# Interface review: a minibinder for adenine phosphoribosyltransferase

Target, adenine phosphoribosyltransferase: MDLKQYVTIVPDYPKEGVQFKDITTLMDKGDVYRYATDQIVEYAKEKQIDLVVGPEARGFIIGCPVAYALGVGFAPVRKEGKLPREVIKVDYGLEYGKDVLTIHKDAIKPGQRVLITDDLLATGGTIEATIKLVEELGGVVAGIAFLIELSYLDGRNKLEDYDILTLMKY

Starting minibinder, 77 residues: QRRGGGSPYSIDKLSEYRSDEIILFILHEYLKYRLEEYGSDSEEAMQKVKREMMVEFDMTEEEFDKLAKIYRKDANQ

Computed backbone of the complex, before any changes:
């Protein structure tokens, strides 16, 4: 199945000249969404995953069905102030966003094998921060999966030490 | 070090609802688009777009310079 044909390009959104890649038209087709999910599940089966982790909000949308199919839990990563209860945080400058991502302090037990999911790999700032949160809690990043990789932004180079899957490359 | 502003496209506004990866994608696409409209990615054109984007997105000079480095790296591939 060619997943790219289900991604809608929204021209001039949110500003003139931006060709926004909208995955909602992939996700709202049950057979296509299932196929994409199944590709990540197949990738993850051999990795003995204990937990799926994803940053808000598209990392949830990608990760939750994968966690369900694997029979494991899901733990969210959110911007500071969004999660109740005790969190740990990574406080450093992301390229353009805010700067502080958090996960629940009790989300991961040392030695648990984690799959990280998100929709987009650009320069890799968000995923790098997510990895730090997982490893700070003693988790092992056993795999990382994205729907879309923007190859020209070279985020893959930040992930040389990790096993990664990208379903679509632009 | 933002001067403040009411831009609906400021990095602070975009970051309320979008990941850093999506924000970077938007900014990079817009930079490419503006440079294409100037017909050049020369340093002179870059400085013109820098001034425009600093206003349009309420960007700091440092934030723009990071974006410009990403653009130059992409353009050299």
């Amino acid at each position: 199945m060619d997943l790219k044909q289900y991604v809608t390009i929204v021209p001039d959104y949110p500003k003139e000249g931006v060709q926004f890649k909208d995955i909602t038209t992939l996700m709202d087709k049950g057979d296509v969404y299932r196929y994409a999910t199944d590709q990540i599940v197949e990738y993850a089966k051999e990795k003995q995953i204990d937990l799926v982790v994803g940053p808000e909000a598209r990392g949830f949308i990608i990760g939750c069905p994968v966690a369900y199919a694997l029979g494991v839990g899901f733990a969210p990563v959110r911007k500071e102030g969004k999660l109740p209860r005790e969190v740990i945080k990574v406080d450093y400058g992301l390229e353009y966003g805010k700067d502080v991502l958090t996960i629940h302090k009790d989300a991961i037990k040392p030695g648990q094998r984690v799959l990280i999911t998100d929709d987009l790999l650009a320069t890799g700032g968000t995923i790098e921060a997510t990895i730090k949160l997982v490893e700070e809690l003693g988790g092992v990043v056993a795999g990382i999966a994205f729907l879309i990789e923007l190859s020209y932004l070279d985020g893959r180079n930040k992930l040389e030490d990790y096993d990664i899957l990208t379903l679509m490359k632009y | 070090q933002r001067r403040g502003g009411g831009s609906p496209y400021s990095i602070d506004k975009l970051s309320e609802y979008r990941s850093d990866e999506i924000i970077l994608f938007i900014l990079h696409e817009y930079l490419k688009y503006r440079l294409e409209e100037y017909g050049s990615d020369s340093e002179e054109a870059m400085q013109k777009v820098k001034r425009e984007m600093m206003v349009e997105f309420d960007m700091t000079e440092e934030e723009f310079d990071k974006l410009a480095k990403i653009y130059r790296k992409d353009a050299n591939q």

The binder lays its helix 2 across the site, with Glu21 hydrogen bonding to the target backbone from Ala122 to Thr126. Around this stretch lie three other target surfaces: a loop and strand from Tyr13 to Lys21, a loop carrying Tyr96, and a patch formed by Leu150, Tyr152 and Leu153. Every structure and binding outcome here is a prediction, and nothing has been measured. Each mutant is built from the current lead, initially the starting design, and compared with it.

## Helix 1 and the target loop around Lys15

The first mutant has asparagine in place of Glu16, a residue of binder helix 1 with no consistent target contact. Predicted binding is unchanged, and the starting design remains the current lead. Asn16 also finds no steady partner, which probably explains why losing the charge matters so little.

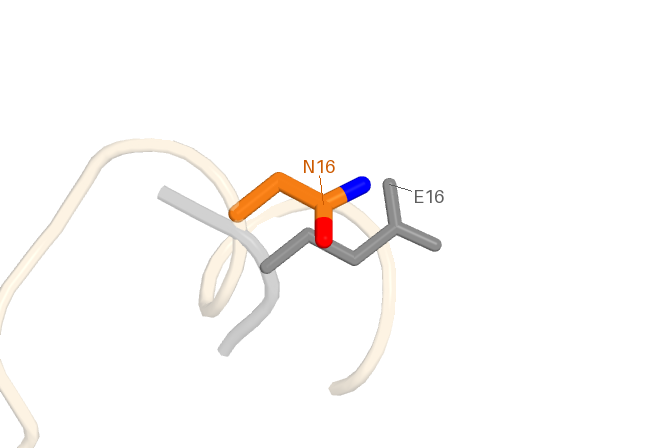
Asparagine (orange) in place of binder Glu16 (gray), with no target residue (blue in other close-ups) near enough to draw. The close-ups each come from a single predicted structure, whose polar contacts are dashed; the text follows the consensus of the predictions, so the two can differ.

Phenylalanine in place of Arg18 changes a binder loop residue that hydrogen bonds to target Tyr13. Predicted binding is improved, and this mutant becomes the current lead. Phe18 rests against target Tyr13 and Pro14. Aromatic side chains pair well with tyrosine and proline rings, so that packing is plausibly worth more than the lost hydrogen bond.

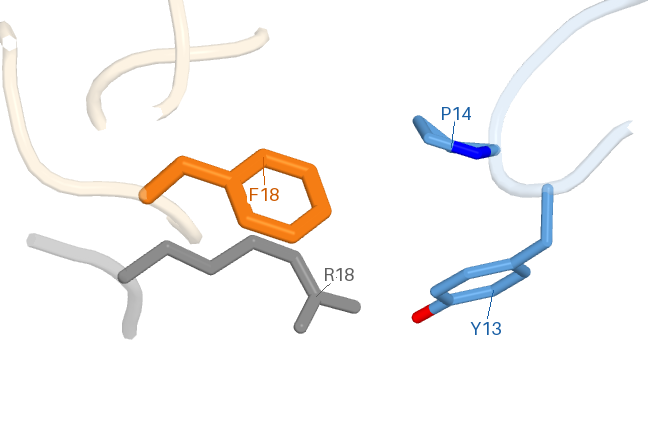
Phenylalanine in place of binder Arg18, beside target Tyr13 and Pro14.

In binder helix 2, glutamate goes in place of Tyr30, which lies against target Lys15. The mutation is computed to be unfavorable and is dropped. Glu30 touches target Lys15 and Val18 but forms no salt bridge. The lysine's hydrocarbon stem may be better served by a ring than by an unpaired charge.

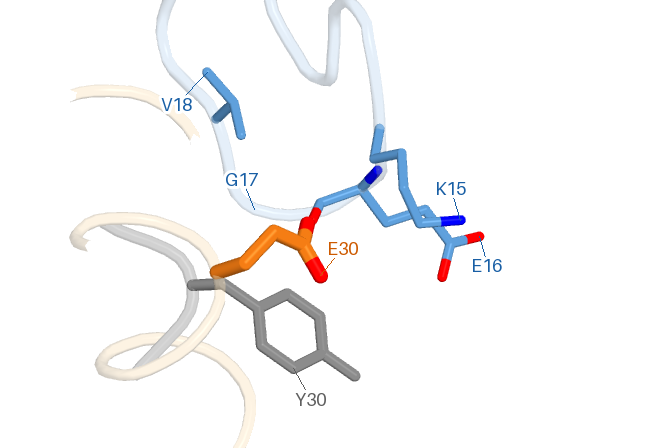
Glutamate in place of binder Tyr30, with target Lys15 through Val18.

## Along helix 2

Tyrosine in place of Asp20 alters a binder residue that touches target Leu94, Gly97 and Asp99 and hydrogen bonds to the backbone of target Lys98 and Asp99. The two designs are level by the score, so Asp20 stays. Tyr20 contacts target Leu94, Tyr96, Gly97 and Asp99. Added packing and relief from the nearby aspartate's like charge may offset the lost hydrogen bonds.

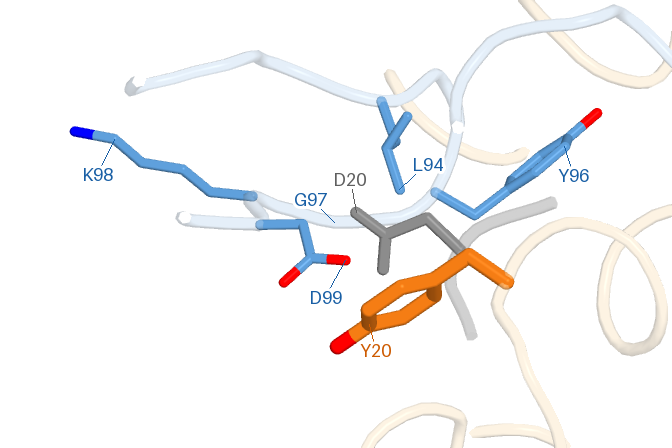
Tyrosine in place of binder Asp20, with target Leu94 and Tyr96 through Asp99.

Binder Phe25 sits against target Val18, Leu150 and Leu153. With serine in place of Phe25, predicted binding is unchanged, and the current lead stands. Ser25 only grazes the two leucines, while binder Glu29 gains a salt bridge to target Lys21 that may compensate for the missing ring.

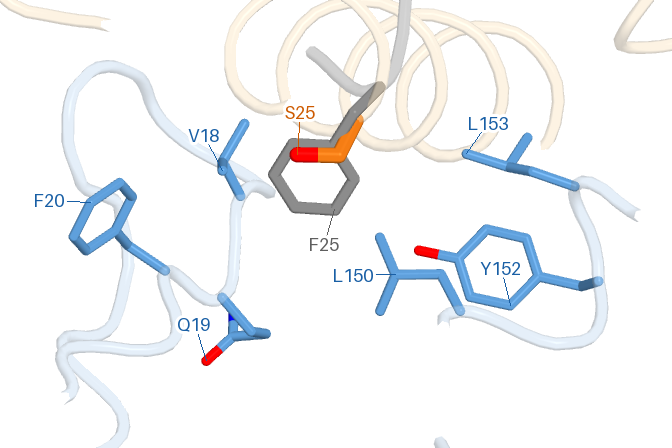
Serine in place of binder Phe25, near target Val18, Leu150 and Leu153.

Glutamine in place of Phe25 offers the same nonpolar target residues a longer polar side chain. By the model, this mutant is about as likely to bind, and it is not carried forward. Gln25 touches target Leu150 and hydrogen bonds to the backbone of target Gln19, and the salt bridge to target Lys21 appears again. Polar contacts seem able to stand in for the ring's packing.

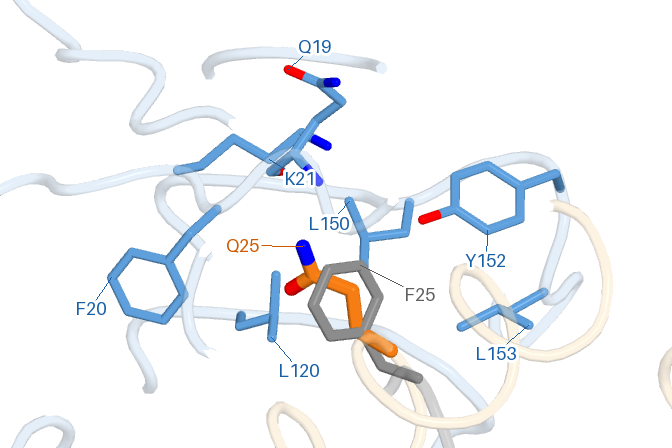
Glutamine in place of binder Phe25, near target Gln19, Lys21 and Leu150.

The next mutation is proline in place of Leu27, which meets target Tyr96 from the middle of binder helix 2. Predicted binding is greatly reduced, and Leu27 stays. The mutant cannot be placed reliably on the target, so its contacts are unknown. Proline lacks the backbone hydrogen a helix needs and probably distorts the main binding helix.

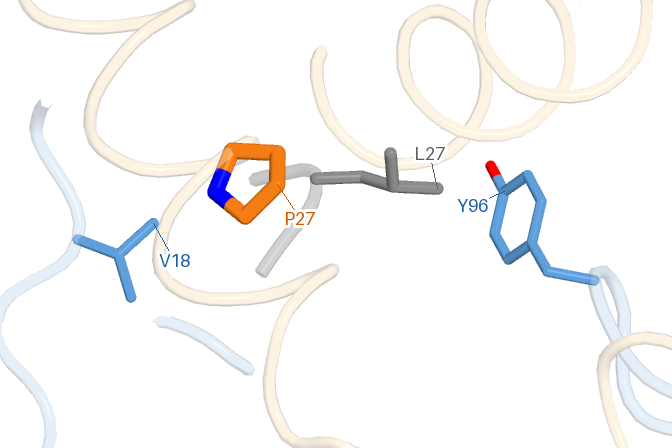
Proline in place of binder Leu27, overlaid on the earlier design's pose beside target Val18 and Tyr96.

Glutamine in place of Ile22 changes a binder residue that, in the current lead, only brushes target Leu120. This mutant is superior by the score and takes over as the current lead. Gln22 lies against target Phe20 and hydrogen bonds to target Arg58, which also gains a bond from binder Ser19. An amide likely suits the arginine's polar surroundings better than a loosely packed hydrocarbon.

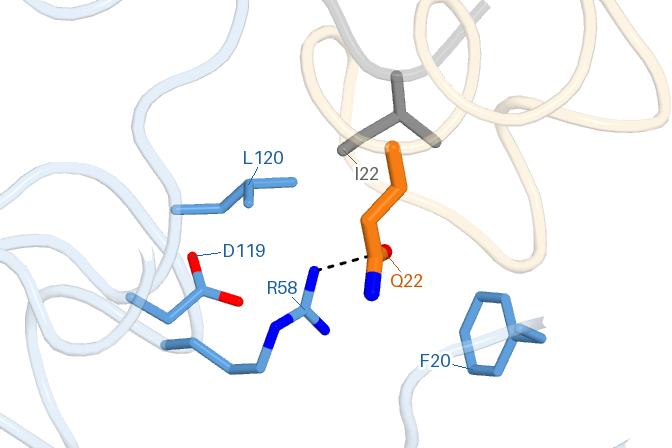
Glutamine in place of binder Ile22, with target Phe20, Arg58, Asp119 and Leu120.

## Helices 2 and 4 around target Tyr96, Thr123 and Leu150

On binder helix 4, alanine in place of Ile70 shortens a side chain that leans on target Thr123. The model rates this mutant less likely to bind, and it is set aside. Ala70 has no lasting target contact, suggesting that a methyl group is too small to fill the space.

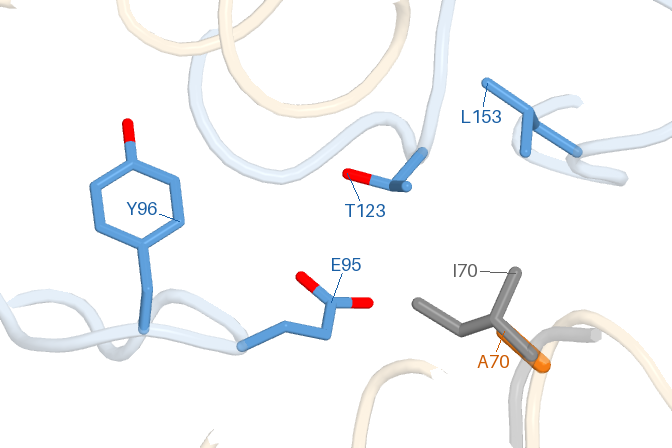
Alanine in place of binder Ile70, near target Tyr96, Thr123 and Leu153.

Valine in place of Leu24 trims a binder helix 2 residue lying against target Tyr96 and Thr123. The mutation is computed to be favorable and joins the current lead. Val24 keeps both contacts and adds target Glu95, while binder Asp20 gains hydrogen bonds to the backbone of target Tyr96 and Gly97 and no longer sits close to target Asp99. The shorter side chain may let this target loop settle more snugly.

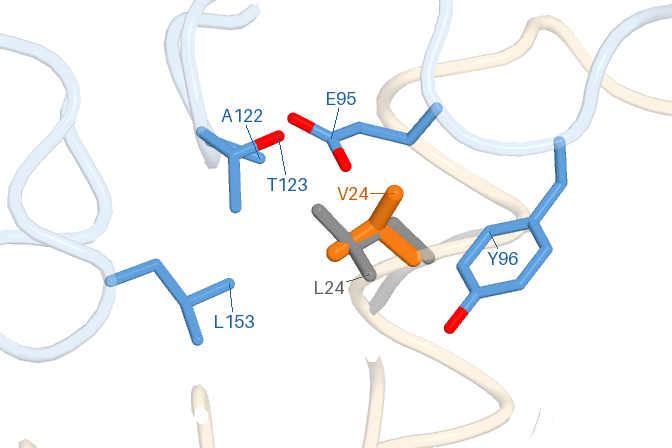
Valine in place of binder Leu24, among target Glu95, Tyr96 and Thr123.

Binder Phe25 now contacts target Gln19, Phe20 and Leu150. With isoleucine in place of Phe25, predicted binding is reduced, so phenylalanine is retained. Ile25 touches target Leu120, Ala122 and Leu150, leaving the strand. Since serine and glutamine are tolerated, ring loss alone is an unlikely cause. Isoleucine may suffer from bringing no compensating polar contact, though it is also tested in a different lead.

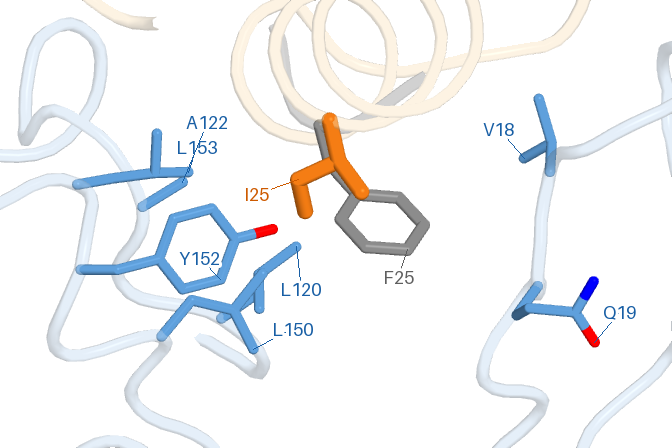
Isoleucine in place of binder Phe25, with target Gln19, Leu120, Ala122 and Leu150.

Tyrosine in place of Glu63 alters a binder helix 4 residue that touches target Tyr96 and hydrogen bonds to it through its own backbone. The change is computed to be neutral and is not kept. Tyr63 meets target Leu94 and Glu95 instead, and binder Ile11 loses its contact with target Tyr96, apparently an even exchange.

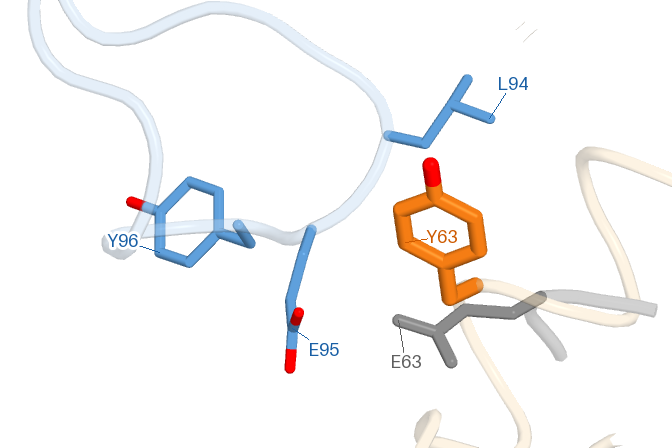
Tyrosine in place of binder Glu63, beside target Leu94, Glu95 and Tyr96.

## The rim and the target stretch from Ala122 to Thr126

Binder His28 rests on target Tyr152 and Leu153. Phenylalanine in place of His28 leaves predicted binding unchanged, and histidine stays. Phe28 keeps both partners, so either ring seems adequate, even though binder Lys73 and Asp74 lose packing nearby.

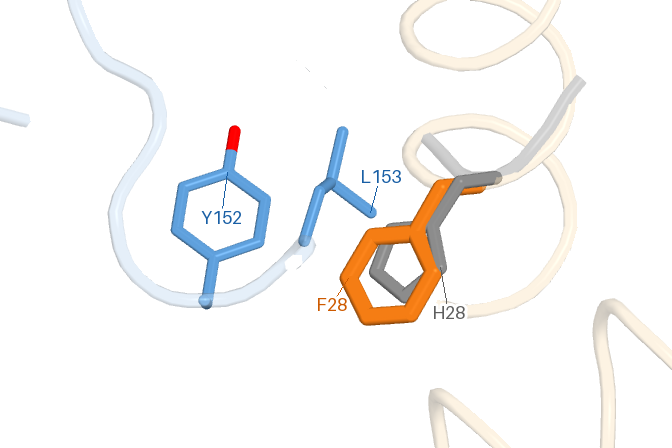
Phenylalanine in place of binder His28, against target Tyr152 and Leu153.

Farther along binder helix 2 comes histidine in place of Tyr33, which hydrogen bonds to target Glu16 and lies over it and Gly17. The mutant is neither superior nor inferior by the score, and the current lead holds. His33 preserves the packing without the hydrogen bond, which suggests that the bond adds little.

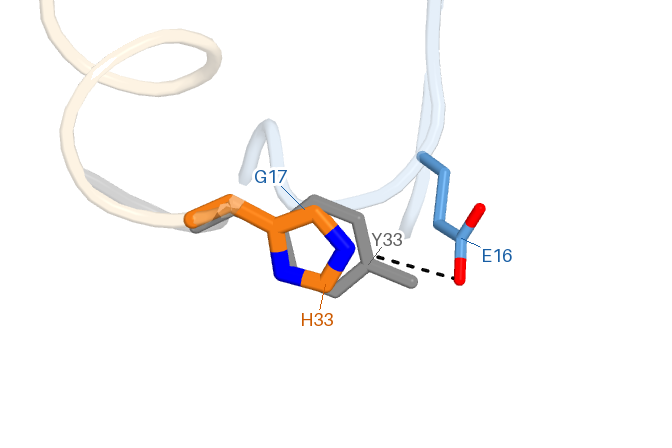
Histidine in place of binder Tyr33, beside target Glu16 and Gly17.

Glutamate in place of Arg2 reverses a charge near the binder's N-terminus, close to the positive target Lys98. Predicted binding is unchanged, and Arg2 remains. Glu2 makes no stable target contact. This loop is probably too mobile for either repulsion or attraction to count for much.

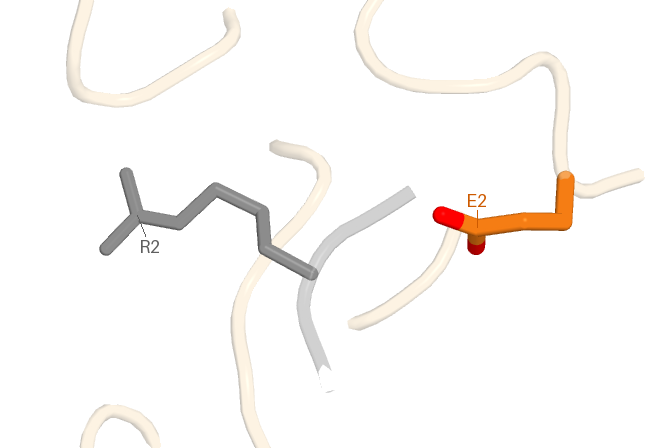
Glutamate in place of binder Arg2, with the old binder overlaid on the new pose and no target residue near enough to draw.

Glutamine in place of Glu21 neutralizes the binder side chain that hydrogen bonds along the target backbone from Ala122 to Thr126. The mutant is about equally likely to bind, by the model, and Glu21 is kept. Gln21 retains the bonds to target Ala122, Thr123 and Gly124 and adds one to target Glu95, perhaps making up for those lost to Gly125 and Thr126.

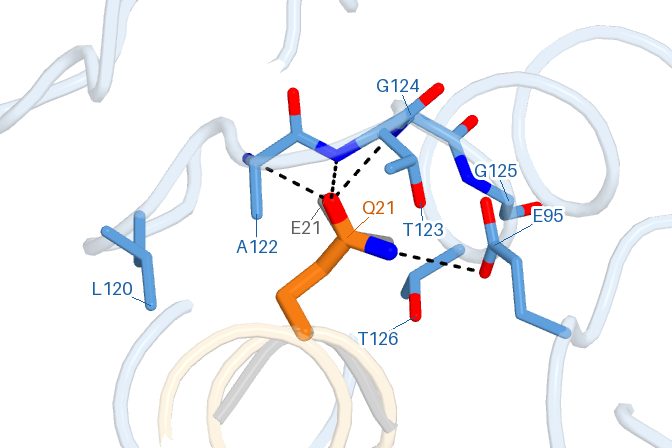
Glutamine in place of binder Glu21, with target Glu95, Leu120 and Ala122 through Thr126.

In a binder loop, glutamine in place of Tyr9 removes a ring that contacts target Lys15. The computed effect is neutral, leaving the current lead as it is. Gln9 scarcely reaches the lysine, but binder Tyr30 and Phe57 also lie against it and may make this contact redundant.

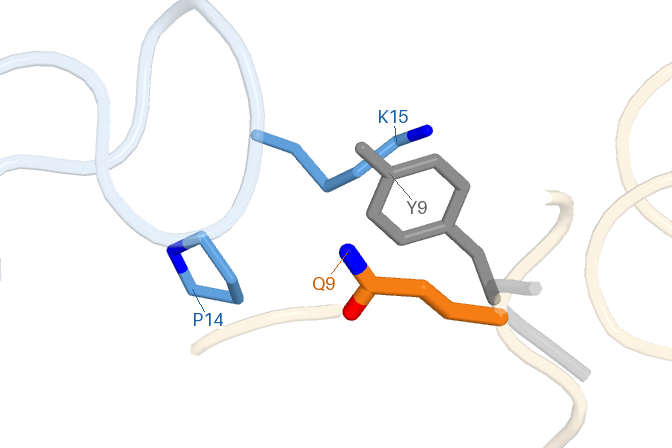
Glutamine in place of binder Tyr9, near target Pro14 and Lys15.

Serine in place of Ile70 changes a binder residue that now only lightly touches target Thr123 and Leu153. This mutant is inferior by the score and is dropped. Ser70, like alanine, holds no steady target contact. Such light contacts hardly explain the loss, so isoleucine may also brace the binder itself. Both small replacements shift the contacts of binder Asp20, which fits a wider rearrangement.

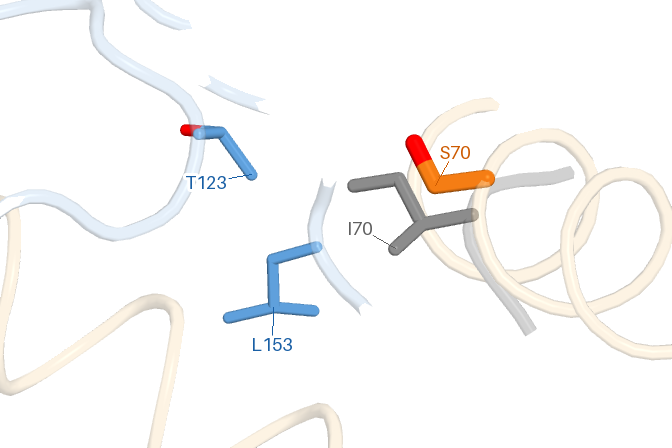
Serine in place of binder Ile70, near target Thr123 and Leu153.

## The whole interface

The best design overall carries phenylalanine in place of Arg18, glutamine in place of Ile22 and valine in place of Leu24. Its predicted binding is greatly improved over the start, and its interface is modelled with confidence.

Final sequence: QRRGGGSPYSIDKLSEYFSDEQIVFILHEYLKYRLEEYGSDSEEAMQKVKREMMVEFDMTEEEFDKLAKIYRKDANQ

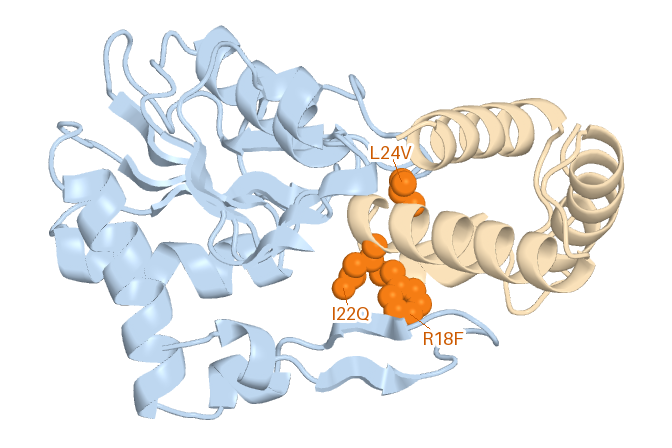
The final complex, with the target pale blue, the binder pale orange and the side chains that differ from the start as orange spheres.

The predictions favor an interface carried by an unbroken helix 2 and the loop before it. They prefer an aromatic ring at binder position 18 against target Tyr13 and Pro14, an amide at 22 that reaches target Arg58, and a compact nonpolar residue at 24 beside target Tyr96 and Thr123. They also favor keeping binder Tyr30 against target Lys15 and a bulky nonpolar side chain at binder position 70. Binder position 21 hydrogen bonds to the target backbone around Thr123, where glutamate and glutamine serve about equally.

Binder position 28 accepts either ring tested, and the single mutations at 2, 9, 16, 20, 33 and 63 make little predicted difference. Position 25 tolerates serine or glutamine, at least in an earlier lead. The binder changes that the predictions argue against are isoleucine at 25, glutamate at 30, small residues at 70 and, most strongly, proline at 27 within the binding helix.